Target: ribosome-binding factor A from an alphaproteobacterium, MAESHRQQRVAERIRKILSGELSKGNFSDAVLDRQPITLTHVDPSPDLRHAKVYFTALGGVALVSEDKIKEALSRHKTRLQAALGRQLTMKFTPKLTFIADDAFDKADHMNRLIQGLPQAS
Starting binder, a 94-residue minibinder: SEEDERETLKVALLLFEVIKKRYPNEPEVQKFLNKTIKKLKVPGGITVRELVNAIRDFIRKYGKKFPKLAELFEFFIKPEADPRFIMHLRKILQ

The predicted pose of the binder on its target:
Amino acid sequence: MAESHRQQRVAERIRKILSGELSKGNFSDAVLDRQPITLTHVDPSPDLRHAKVYFTALGGVALVSEDKIKEALSRHKTRLQAALGRQLTMKFTPKLTFIADDAFDKADHMNRLIQGLPQAS
Amino acid sequence: SEEDERETLKVALLLFEVIKKRYPNEPEVQKFLNKTIKKLKVPGGITVRELVNAIRDFIRKYGKKFPKLAELFEFFIKPEADPRFIMHLRKILQ
């Protein structure tokens, strides 16, 4: 339940910080260094001690399964949380949980169904 | 929630307007879409449950004639009251 201006600001900062860290690469991880990943949104807990980080694969075709992407992100949780700790001015660094954003993928599938209708211009 | 229902109905209207342009010479599709769009444009004119039932009736009667539209409609009405799906779909349709 994200509903306060503070939570919205923190959510956007977390997404931005984590996206920047992922773009740096150099994870020494076959998944994270090869698979383009988009963070779609962040849902922090009311006390800001936890955050759900939603992700999807970039492009049309994922190179690995979403489960493998989730596992790879979780393996590097310490580095990702350290990046938050350096850049957030909060008493506690939020603990991260990574969740595949299937709602985004479903909407993208819907778009492909629309484009597949007869009479495509 | 009531707000989620209103958002779903707004997105359904956008979707129906897009579909209408893809079937300009199909009277069965046009009749269904025009009737349903009229209800969607009136506040309280149709509920999500009524919309889903109308779409199911269309699929049952005309789905074999319009298989790609039936596939699209079946995907749209799957029982997933997920506000994030509706939010992403609205961005695509706008």
């Amino acid at each position: 339940m994200a509903e306060s201006h503070r939570q919205q600001r923190v959510a956007e900062r977390i997404r931005k910080i984590l996206s920047g860290e992922l773009s740096k690469g150099n994870f020494s991880d076959a998944v994270l260094d090869r698979q383009p990943i988009t963070l779609t949104h962040v849902d922090p807990s009311p006390d800001l001690r936890h955050a759900k980080v939603y992700f999807t694969a970039l492009g049309g075709v994922a190179l690995v399964s979403e489960d493998k992407i989730k596992e790879a992100l979780s393996r590097h949780k310490t580095r990702l949380q350290a990046a938050l700790g350096r850049q957030l001015t909060m008493k506690f660094t939020p603990k991260l949980t990574f969740i595949a954003d299937d709602a985004f993928d479903k909407a993208d599938h819907m778009n492909r169904l629309i484009q597949g209708l007869p009479q495509a211009s | 929630s009531e707000e989620d229902e209103r958002e779903t109905l707004k997105v359904a209207l956008l979707l129906f307007e897009v579909i209408k342009k893809r079937y300009p010479n199909e009277p069965e599709v046009q009749k269904f879409l025009n009737k349903t769009i009229k209800k969607l444009k009136v506040p309280g004119g149709i509920t999500v449950r009524e919309l889903v039932n109308a779409i199911r009736d269309f699929i049952r009667k005309y789905g074999k004639k319009f298989p790609k539209l039936a596939e699209l409609f079946e995907f749209f009405i799957k029982p997933e009251a997920d506000p994030r799906f509706i939010m992403h779909l609205r961005k695509i349709l706008q």

Every structure and every binding outcome below is computed, not measured, and any of them could be mistaken.

## Mutant 1: residue 89

The first mutant carries methionine in place of Leu89. This leucine sits in the binder's last helix, helix 5, where it packs against Met110 of the target. The replacement makes no real difference to predicted binding, and the starting design remains the running best. Met89 keeps the contact with target Met110 and adds one with Ala107. Both side chains are nonpolar and similar in size, which probably explains the small effect.

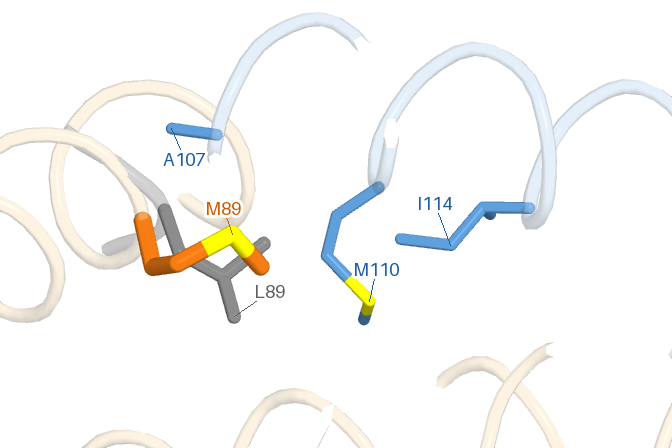
Methionine in place of Leu89, with the old side chain in gray, the new one in orange and target residues Ala107, Met110 and Ile114 in blue. In every panel, a dashed line is a polar contact in that particular model; the discussion ignores those that don't recur across predictions.

## Mutant 2: residues 75, 79 and 88

Three replacements arrive together: glycine in place of Phe75, asparagine in place of Pro79 and tyrosine in place of His88. Phe75, in helix 4, packs against target residues Lys106, His109, Met110 and Leu113. Pro79, at the end of that helix, has no lasting contact, while His88, in helix 5, lies against target Ala103 and Phe104.

This mutant is a better predicted binder and becomes the running best. Gly75 gives up nearly all of Phe75's contacts, and Asn79 now reaches Lys106. Tyr88 hydrogen-bonds to target Thr40 and Asp101 and also packs on Asp101, Ala103, Phe104 and Ala107. The larger aromatic ring with its hydroxyl group may account for the gain, but three changes made at once cannot be separated here.

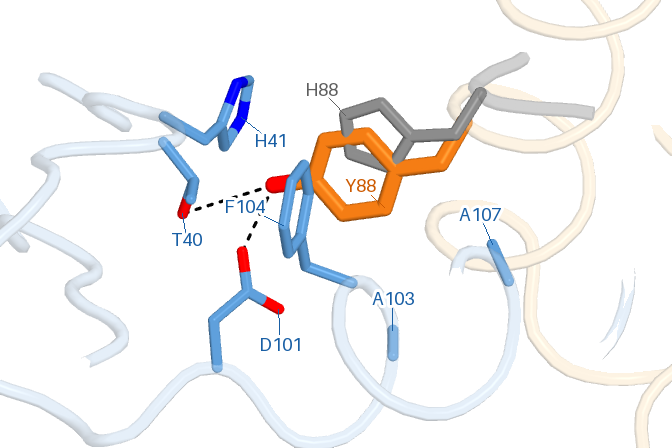
Tyrosine in place of His88, beside target residues Thr40, His41, Asp101, Ala103, Phe104 and Ala107.

## Mutant 3: residue 89 again

Methionine in place of Leu89 returns, now on the new background. The leucine still packs against target Met110. This time the mutant is more likely to bind, by the model, and it replaces the running best. Met89 again touches both Ala107 and Met110 of the target, just as it did on the starting design. The contacts therefore don't show why the same replacement matters more here; the altered surroundings are the only evident difference.

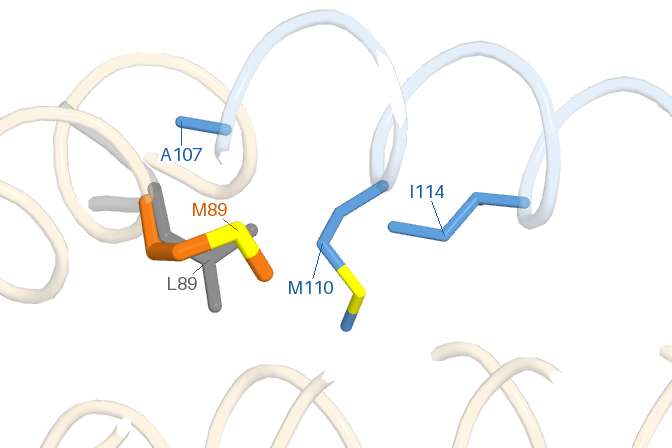
Methionine in place of Leu89 on the newer background, near target residues Ala107, Met110 and Ile114.

## Mutant 4: residue 88

Here histidine takes the place of Tyr88, restoring the starting residue at that position alone. Tyr88 hydrogen-bonds to target Asp101 and packs on Asp101, Ala103, Phe104 and Ala107. The mutant is a poorer predicted binder, so the running best stands. His88 keeps the hydrogen bond to Asp101 and the packing on Ala103 and Phe104, but no longer packs on Asp101 or Ala107. The smaller ring probably covers less of the target's surface. Because only this residue changes, the result supports tyrosine itself as a contributor to binding in the model.

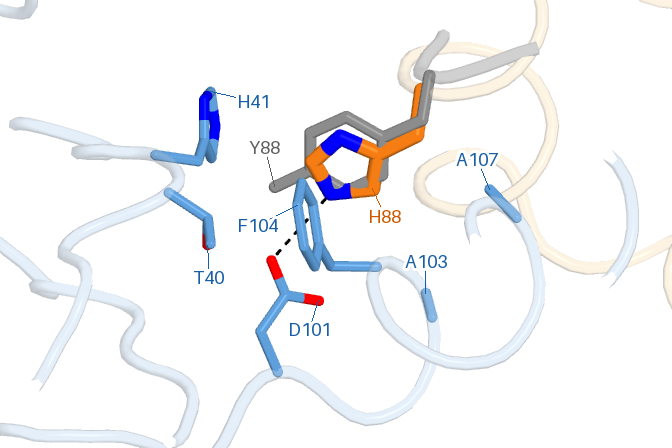
Histidine in place of Tyr88, with target residues Thr40, His41, Asp101, Ala103, Phe104 and Ala107.

## Mutant 5: residues 69, 85 and 89

This mutant combines isoleucine in place of Leu69, proline in place of Phe85 and leucine in place of Met89. Leu69, in helix 4, only grazes target Leu117. Phe85, in helix 5, packs on Lys106, Ala107 and Met110, and Met89 on Ala107 and Met110.

It is a far poorer predicted binder, and the running best is kept. The model no longer places the binder reliably, so no new contacts can be read. Proline fits badly inside a helix and also removes a large aromatic side chain, which makes it the likeliest cause, although the three replacements were never separated.

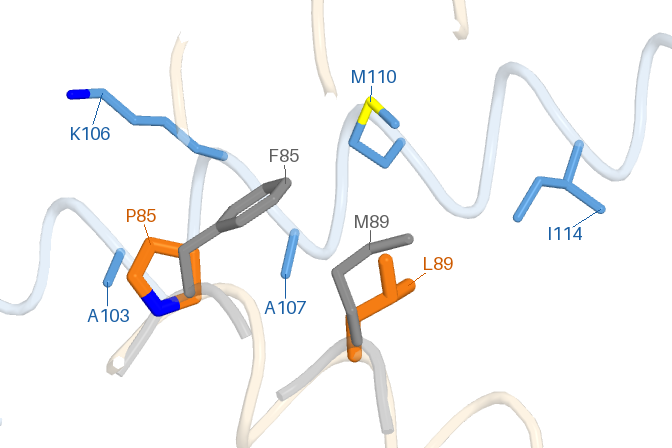
Proline in place of Phe85 and leucine in place of Met89, laid onto the earlier design's pose near target residues Ala103, Lys106, Ala107, Met110 and Ile114.

## Mutant 6: residue 18

Threonine is tried in place of Val18, a helix 1 residue that makes only slight contact with target Ile114. Predicted binding is essentially unchanged, and the running best stays. Thr18 touches Ile114 just as lightly. The two side chains are close in size, and so marginal a contact probably leaves little to gain or lose.

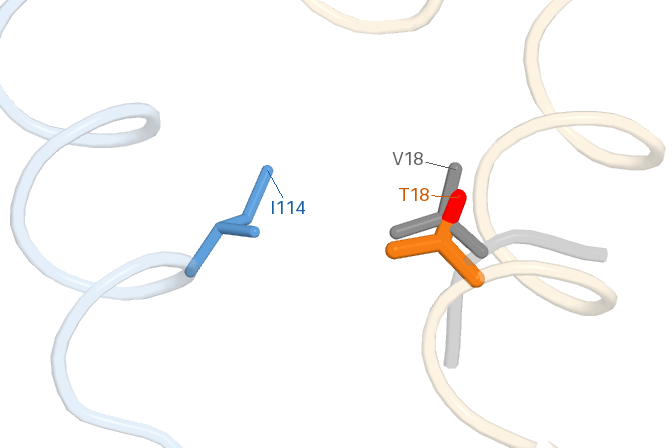
Threonine in place of Val18, with target residue Ile114.

## Mutant 7: residue 24

Glutamate in place of Pro24 alters a loop residue that packs on target Gln119. By the model, this mutant is about as likely to bind as the running best, which is retained. Glu24 has no lasting contact with the target, so the packing it gives up seems to be worth little.

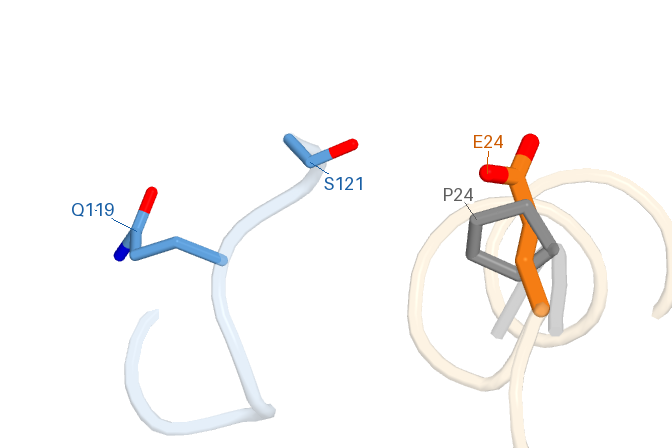
Glutamate in place of Pro24, near target residues Gln119 and Ser121.

## Mutant 8: residue 4

Next comes glutamate in place of Asp4, near the start of helix 1, where the aspartate touches nothing on the target. The prediction barely moves, and the running best is unchanged. Glu4 makes no contact either, and the negative charge is the same. Binder Arg22 loses its packing on target Gln119, apparently without consequence.

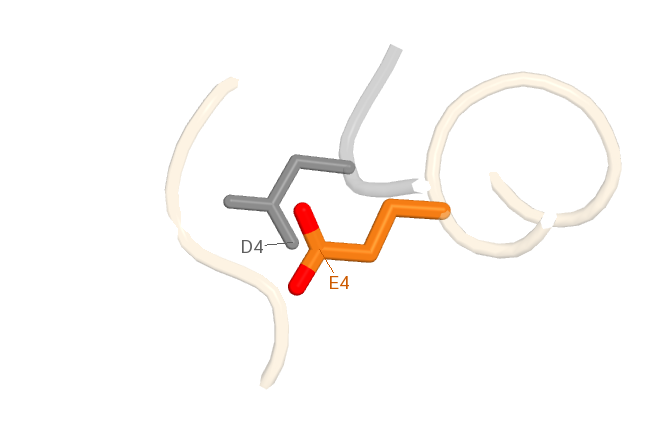
Glutamate in place of Asp4, with no target residue close enough to be drawn.

## Mutant 9: residue 92

Leucine in place of Ile92 tests a helix 5 residue that packs on target Ala107 and Asn111. The two versions are predicted to bind about equally well, so the running best remains. Leu92 packs on the same two residues. These side chains are equally nonpolar and differ only in shape, which this spot seems to tolerate.

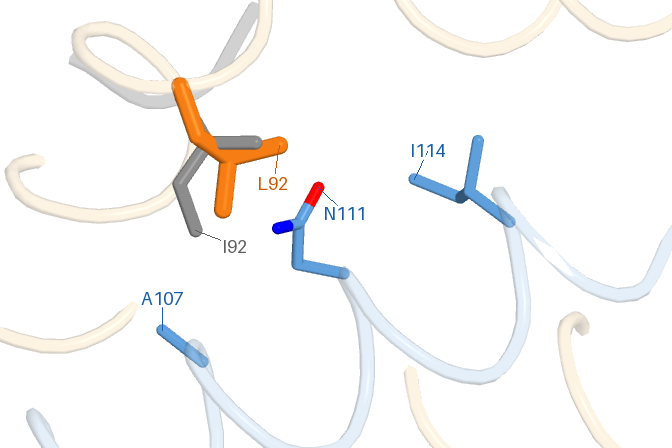
Leucine in place of Ile92, near target residues Ala107, Asn111 and Ile114.

## Mutant 10: residue 71

Serine replaces Glu71, a helix 4 residue that packs on target Leu113. The mutant matches the running best in predicted binding and is not carried forward. Ser71 scarcely reaches Leu113, and Arg22 again loses its packing on target Gln119. Glu71's charge has no recorded partner on the target, so the shorter side chain probably sacrifices only minor packing.

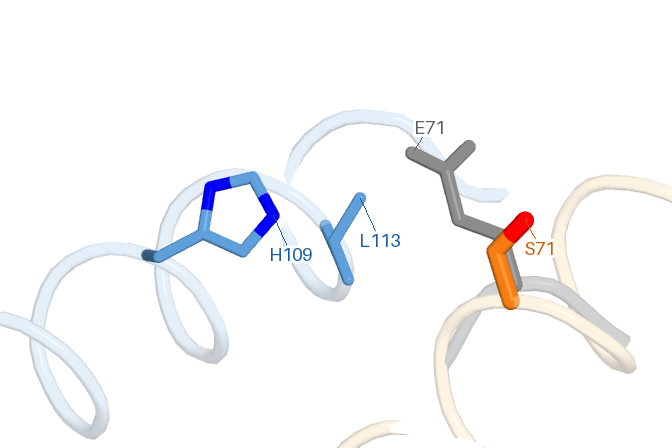
Serine in place of Glu71, near target residues His109 and Leu113.

## Mutant 11: residues 18, 22 and 24

Threonine in place of Val18 and glutamate in place of Pro24 come back, joined by serine in place of Arg22. In helix 1, Arg22 hydrogen-bonds to the backbone of target Ile114 and Leu117 and packs on Leu117, Gln119 and Ala120. Val18 grazes Ile114, and Pro24 packs on Gln119.

Predicted binding holds level, and the running best is kept. Ser22 still packs on Leu117 and hydrogen-bonds to the backbone of Pro118, while Glu24 now packs on Ala120. The small polar serine may preserve enough of this contact, though the other two replacements could mask a cost.

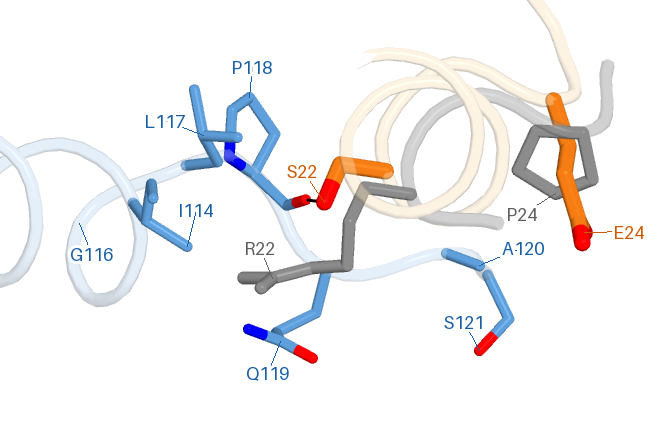
Serine in place of Arg22 and glutamate in place of Pro24, near target residues Ile114, Gly116, Leu117, Pro118, Gln119, Ala120 and Ser121.

## Mutant 12: residue 82

Threonine goes in place of Asp82, a loop residue just before helix 5 that lightly touches target Ala103. This mutant is a better predicted binder and becomes the running best. Thr82 itself touches Ala103 no more firmly. Nearby, however, binder Arg84 now packs on target His41 and hydrogen-bonds to Tyr54. Removing a negative charge close to the target's acidic Asp101 and Asp102 probably helps.

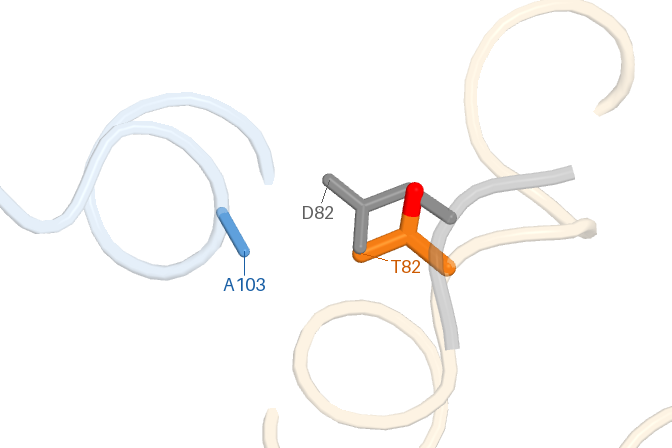
Threonine in place of Asp82, with target residue Ala103.

## Mutant 13: residues 15, 68 and 88

Three replacements are combined: tryptophan in place of Leu15, phenylalanine in place of Lys68 and leucine in place of Tyr88. Leu15, in helix 1, packs on target Ile114. Lys68, in helix 4, hydrogen-bonds to the backbone of Gly116. Tyr88 hydrogen-bonds to Asp101 and packs on Asp101, Ala103, Phe104 and Ala107.

The mutant is far less likely to bind, by the model, and the running best stands. Its placement on the target is too uncertain for contacts to be read. Leucine cannot form Tyr88's hydrogen bond, which may contribute, but the blame cannot be divided among the three.

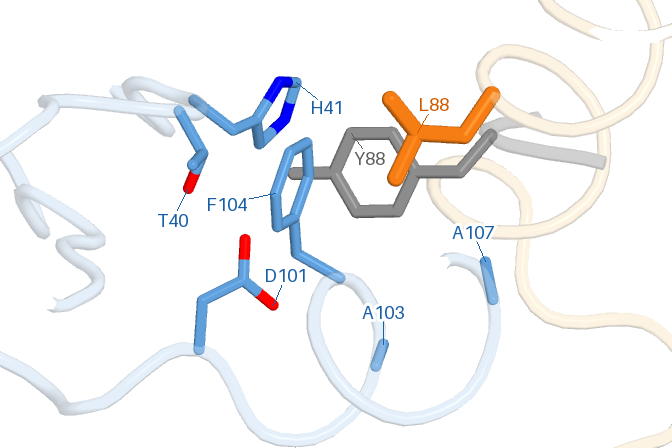
Leucine in place of Tyr88, laid onto the earlier design's pose near target residues Thr40, His41, Asp101, Ala103, Phe104 and Ala107.

## Mutant 14: residue 76

Leucine in place of Phe76 changes a helix 4 residue that makes slight contact with target Met110. It is a poorer predicted binder, leaving the running best in place. Leu76 actually packs more firmly on Met110, while Arg22 loses its hydrogen bonds to the backbone of target Gln115 and Pro118. The direct contacts don't explain the decline; the loss of a bulky aromatic ring may matter in some other way.

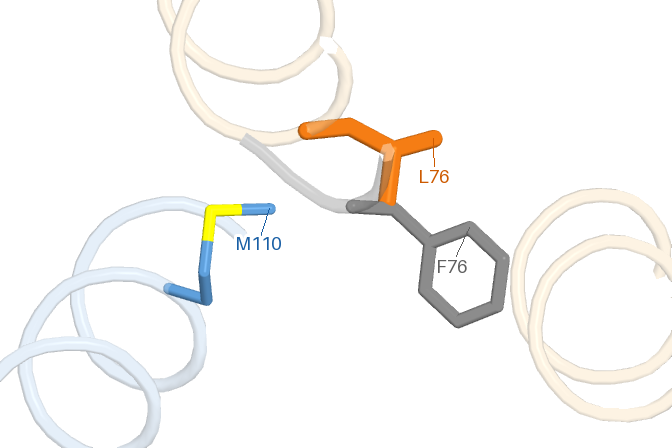
Leucine in place of Phe76, with target residue Met110.

## Mutant 15: residue 69

Valine is placed where Leu69 lightly touches target Leu117. The outcome is a near tie, and the running best is retained. Val69 has no lasting contact, and Arg22 loses the same two backbone hydrogen bonds as in the previous mutant. Since predicted binding holds here, those losses alone are unlikely to explain the decline seen with Leu76.

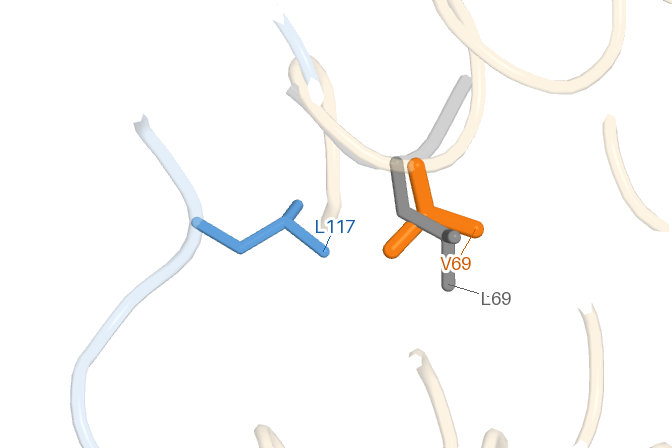
Valine in place of Leu69, with target residue Leu117.

## Mutant 16: residues 13, 19 and 88

Isoleucine in place of Leu13 and leucine in place of Ile19 accompany histidine in place of Tyr88. In helix 1, Leu13 has no target contact and Ile19 only brushes Leu117. Tyr88 keeps its hydrogen bond to Asp101 and its packing on Asp101, Ala103, Phe104 and Ala107.

This mutant is less likely to bind, by the model, and the running best remains. The two helix 1 positions meet the target as before, whereas His88 once more loses the packing on Asp101 and Ala107. That agrees with the earlier mutant in which histidine replaced Tyr88 alone, so the smaller ring is the probable cause.

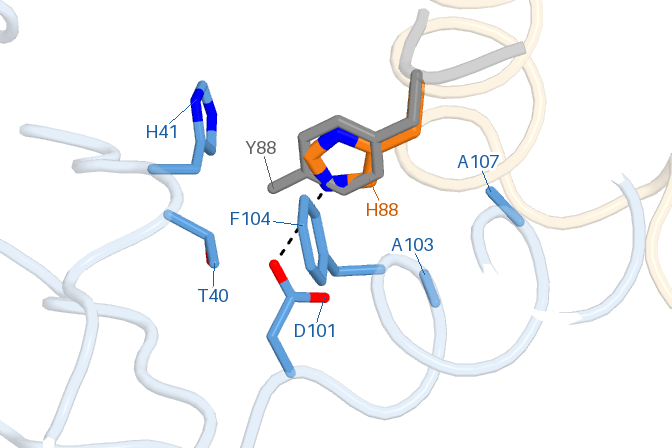
Histidine in place of Tyr88, near target residues Thr40, His41, Asp101, Ala103, Phe104 and Ala107.

## Mutant 17: residue 68

Serine in place of Lys68 removes a side chain that hydrogen-bonds to the backbone of target Gly116. Predicted binding stays about where it was, as does the running best. Ser68 is too short to keep that bond and only skims Leu117. A single hydrogen bond from a long, flexible side chain may add little here.

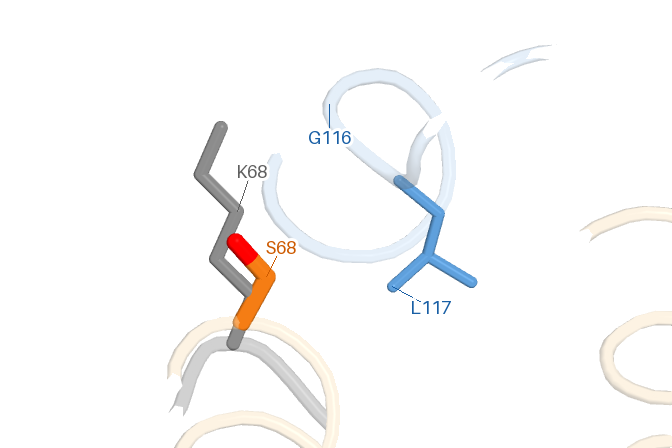
Serine in place of Lys68, near target residues Gly116 and Leu117.

## Mutant 18: residue 69 again

Tyrosine now takes the place of Leu69, which lightly touches target Leu117. The mutant is a poorer predicted binder, and the running best is not replaced. Tyr69 packs on Leu117 and Pro118, and binder Ile19 and Tyr23 gain contacts, but Arg22 loses its hydrogen bonds to the backbone of Ile114, Gln115 and Leu117. The bulky ring probably disturbs its surroundings more than its new contacts repay.

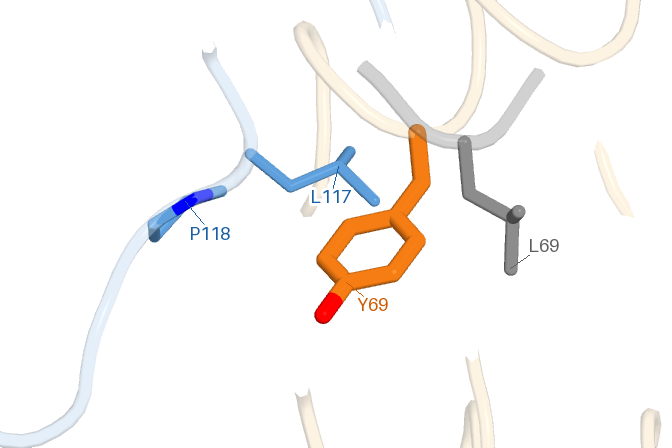
Tyrosine in place of Leu69, near target residues Leu117 and Pro118.

## Final design

The overall best is the mutant with threonine at residue 82. Relative to the start it carries Gly75, Asn79, Thr82, Tyr88 and Met89, and it is a far better predicted binder.

Final binder: SEEDERETLKVALLLFEVIKKRYPNEPEVQKFLNKTIKKLKVPGGITVRELVNAIRDFIRKYGKKFPKLAELFEGFIKNEATPRFIMYMRKILQ

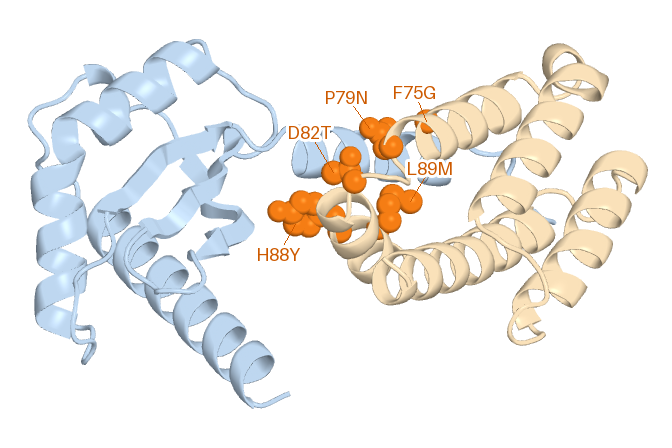
The whole final complex, with the target in pale blue, the binder in pale orange and the side chains that differ from the start as orange spheres.

## What this target wants from a binder

The predictions favor a nonpolar binder face against the target's Ala107, Met110, Leu113, Ile114 and Leu117. Leu15, Leu72, Phe85, Met89 and Ile92 supply it in the final design. Leu72 was never varied, and Leu15 and Phe85 changed only within combinations that failed badly in the model, so their individual worth is unproven. Methionine is at least as good as leucine at residue 89, and residue 92 accepts either isoleucine or leucine.

The clearest single preference is at residue 88: a tyrosine that both packs and hydrogen-bonds near Asp101, with histidine poorer each time it returns. Close by, Arg84 suits the acidic Asp101, and an uncharged threonine at residue 82 is favored over aspartate.

Residue 76 favors phenylalanine over leucine, for reasons the contacts leave open. Residue 69 favors a modest aliphatic side chain over a bulky aromatic one. Residues 18, 24, 68 and 71 tolerate change, as does Arg22 in the one combination tested. What the predictions advise against is extra negative charge beside Asp101 and Asp102, a shrunken ring at residue 88 and, more tentatively, proline within helix 5.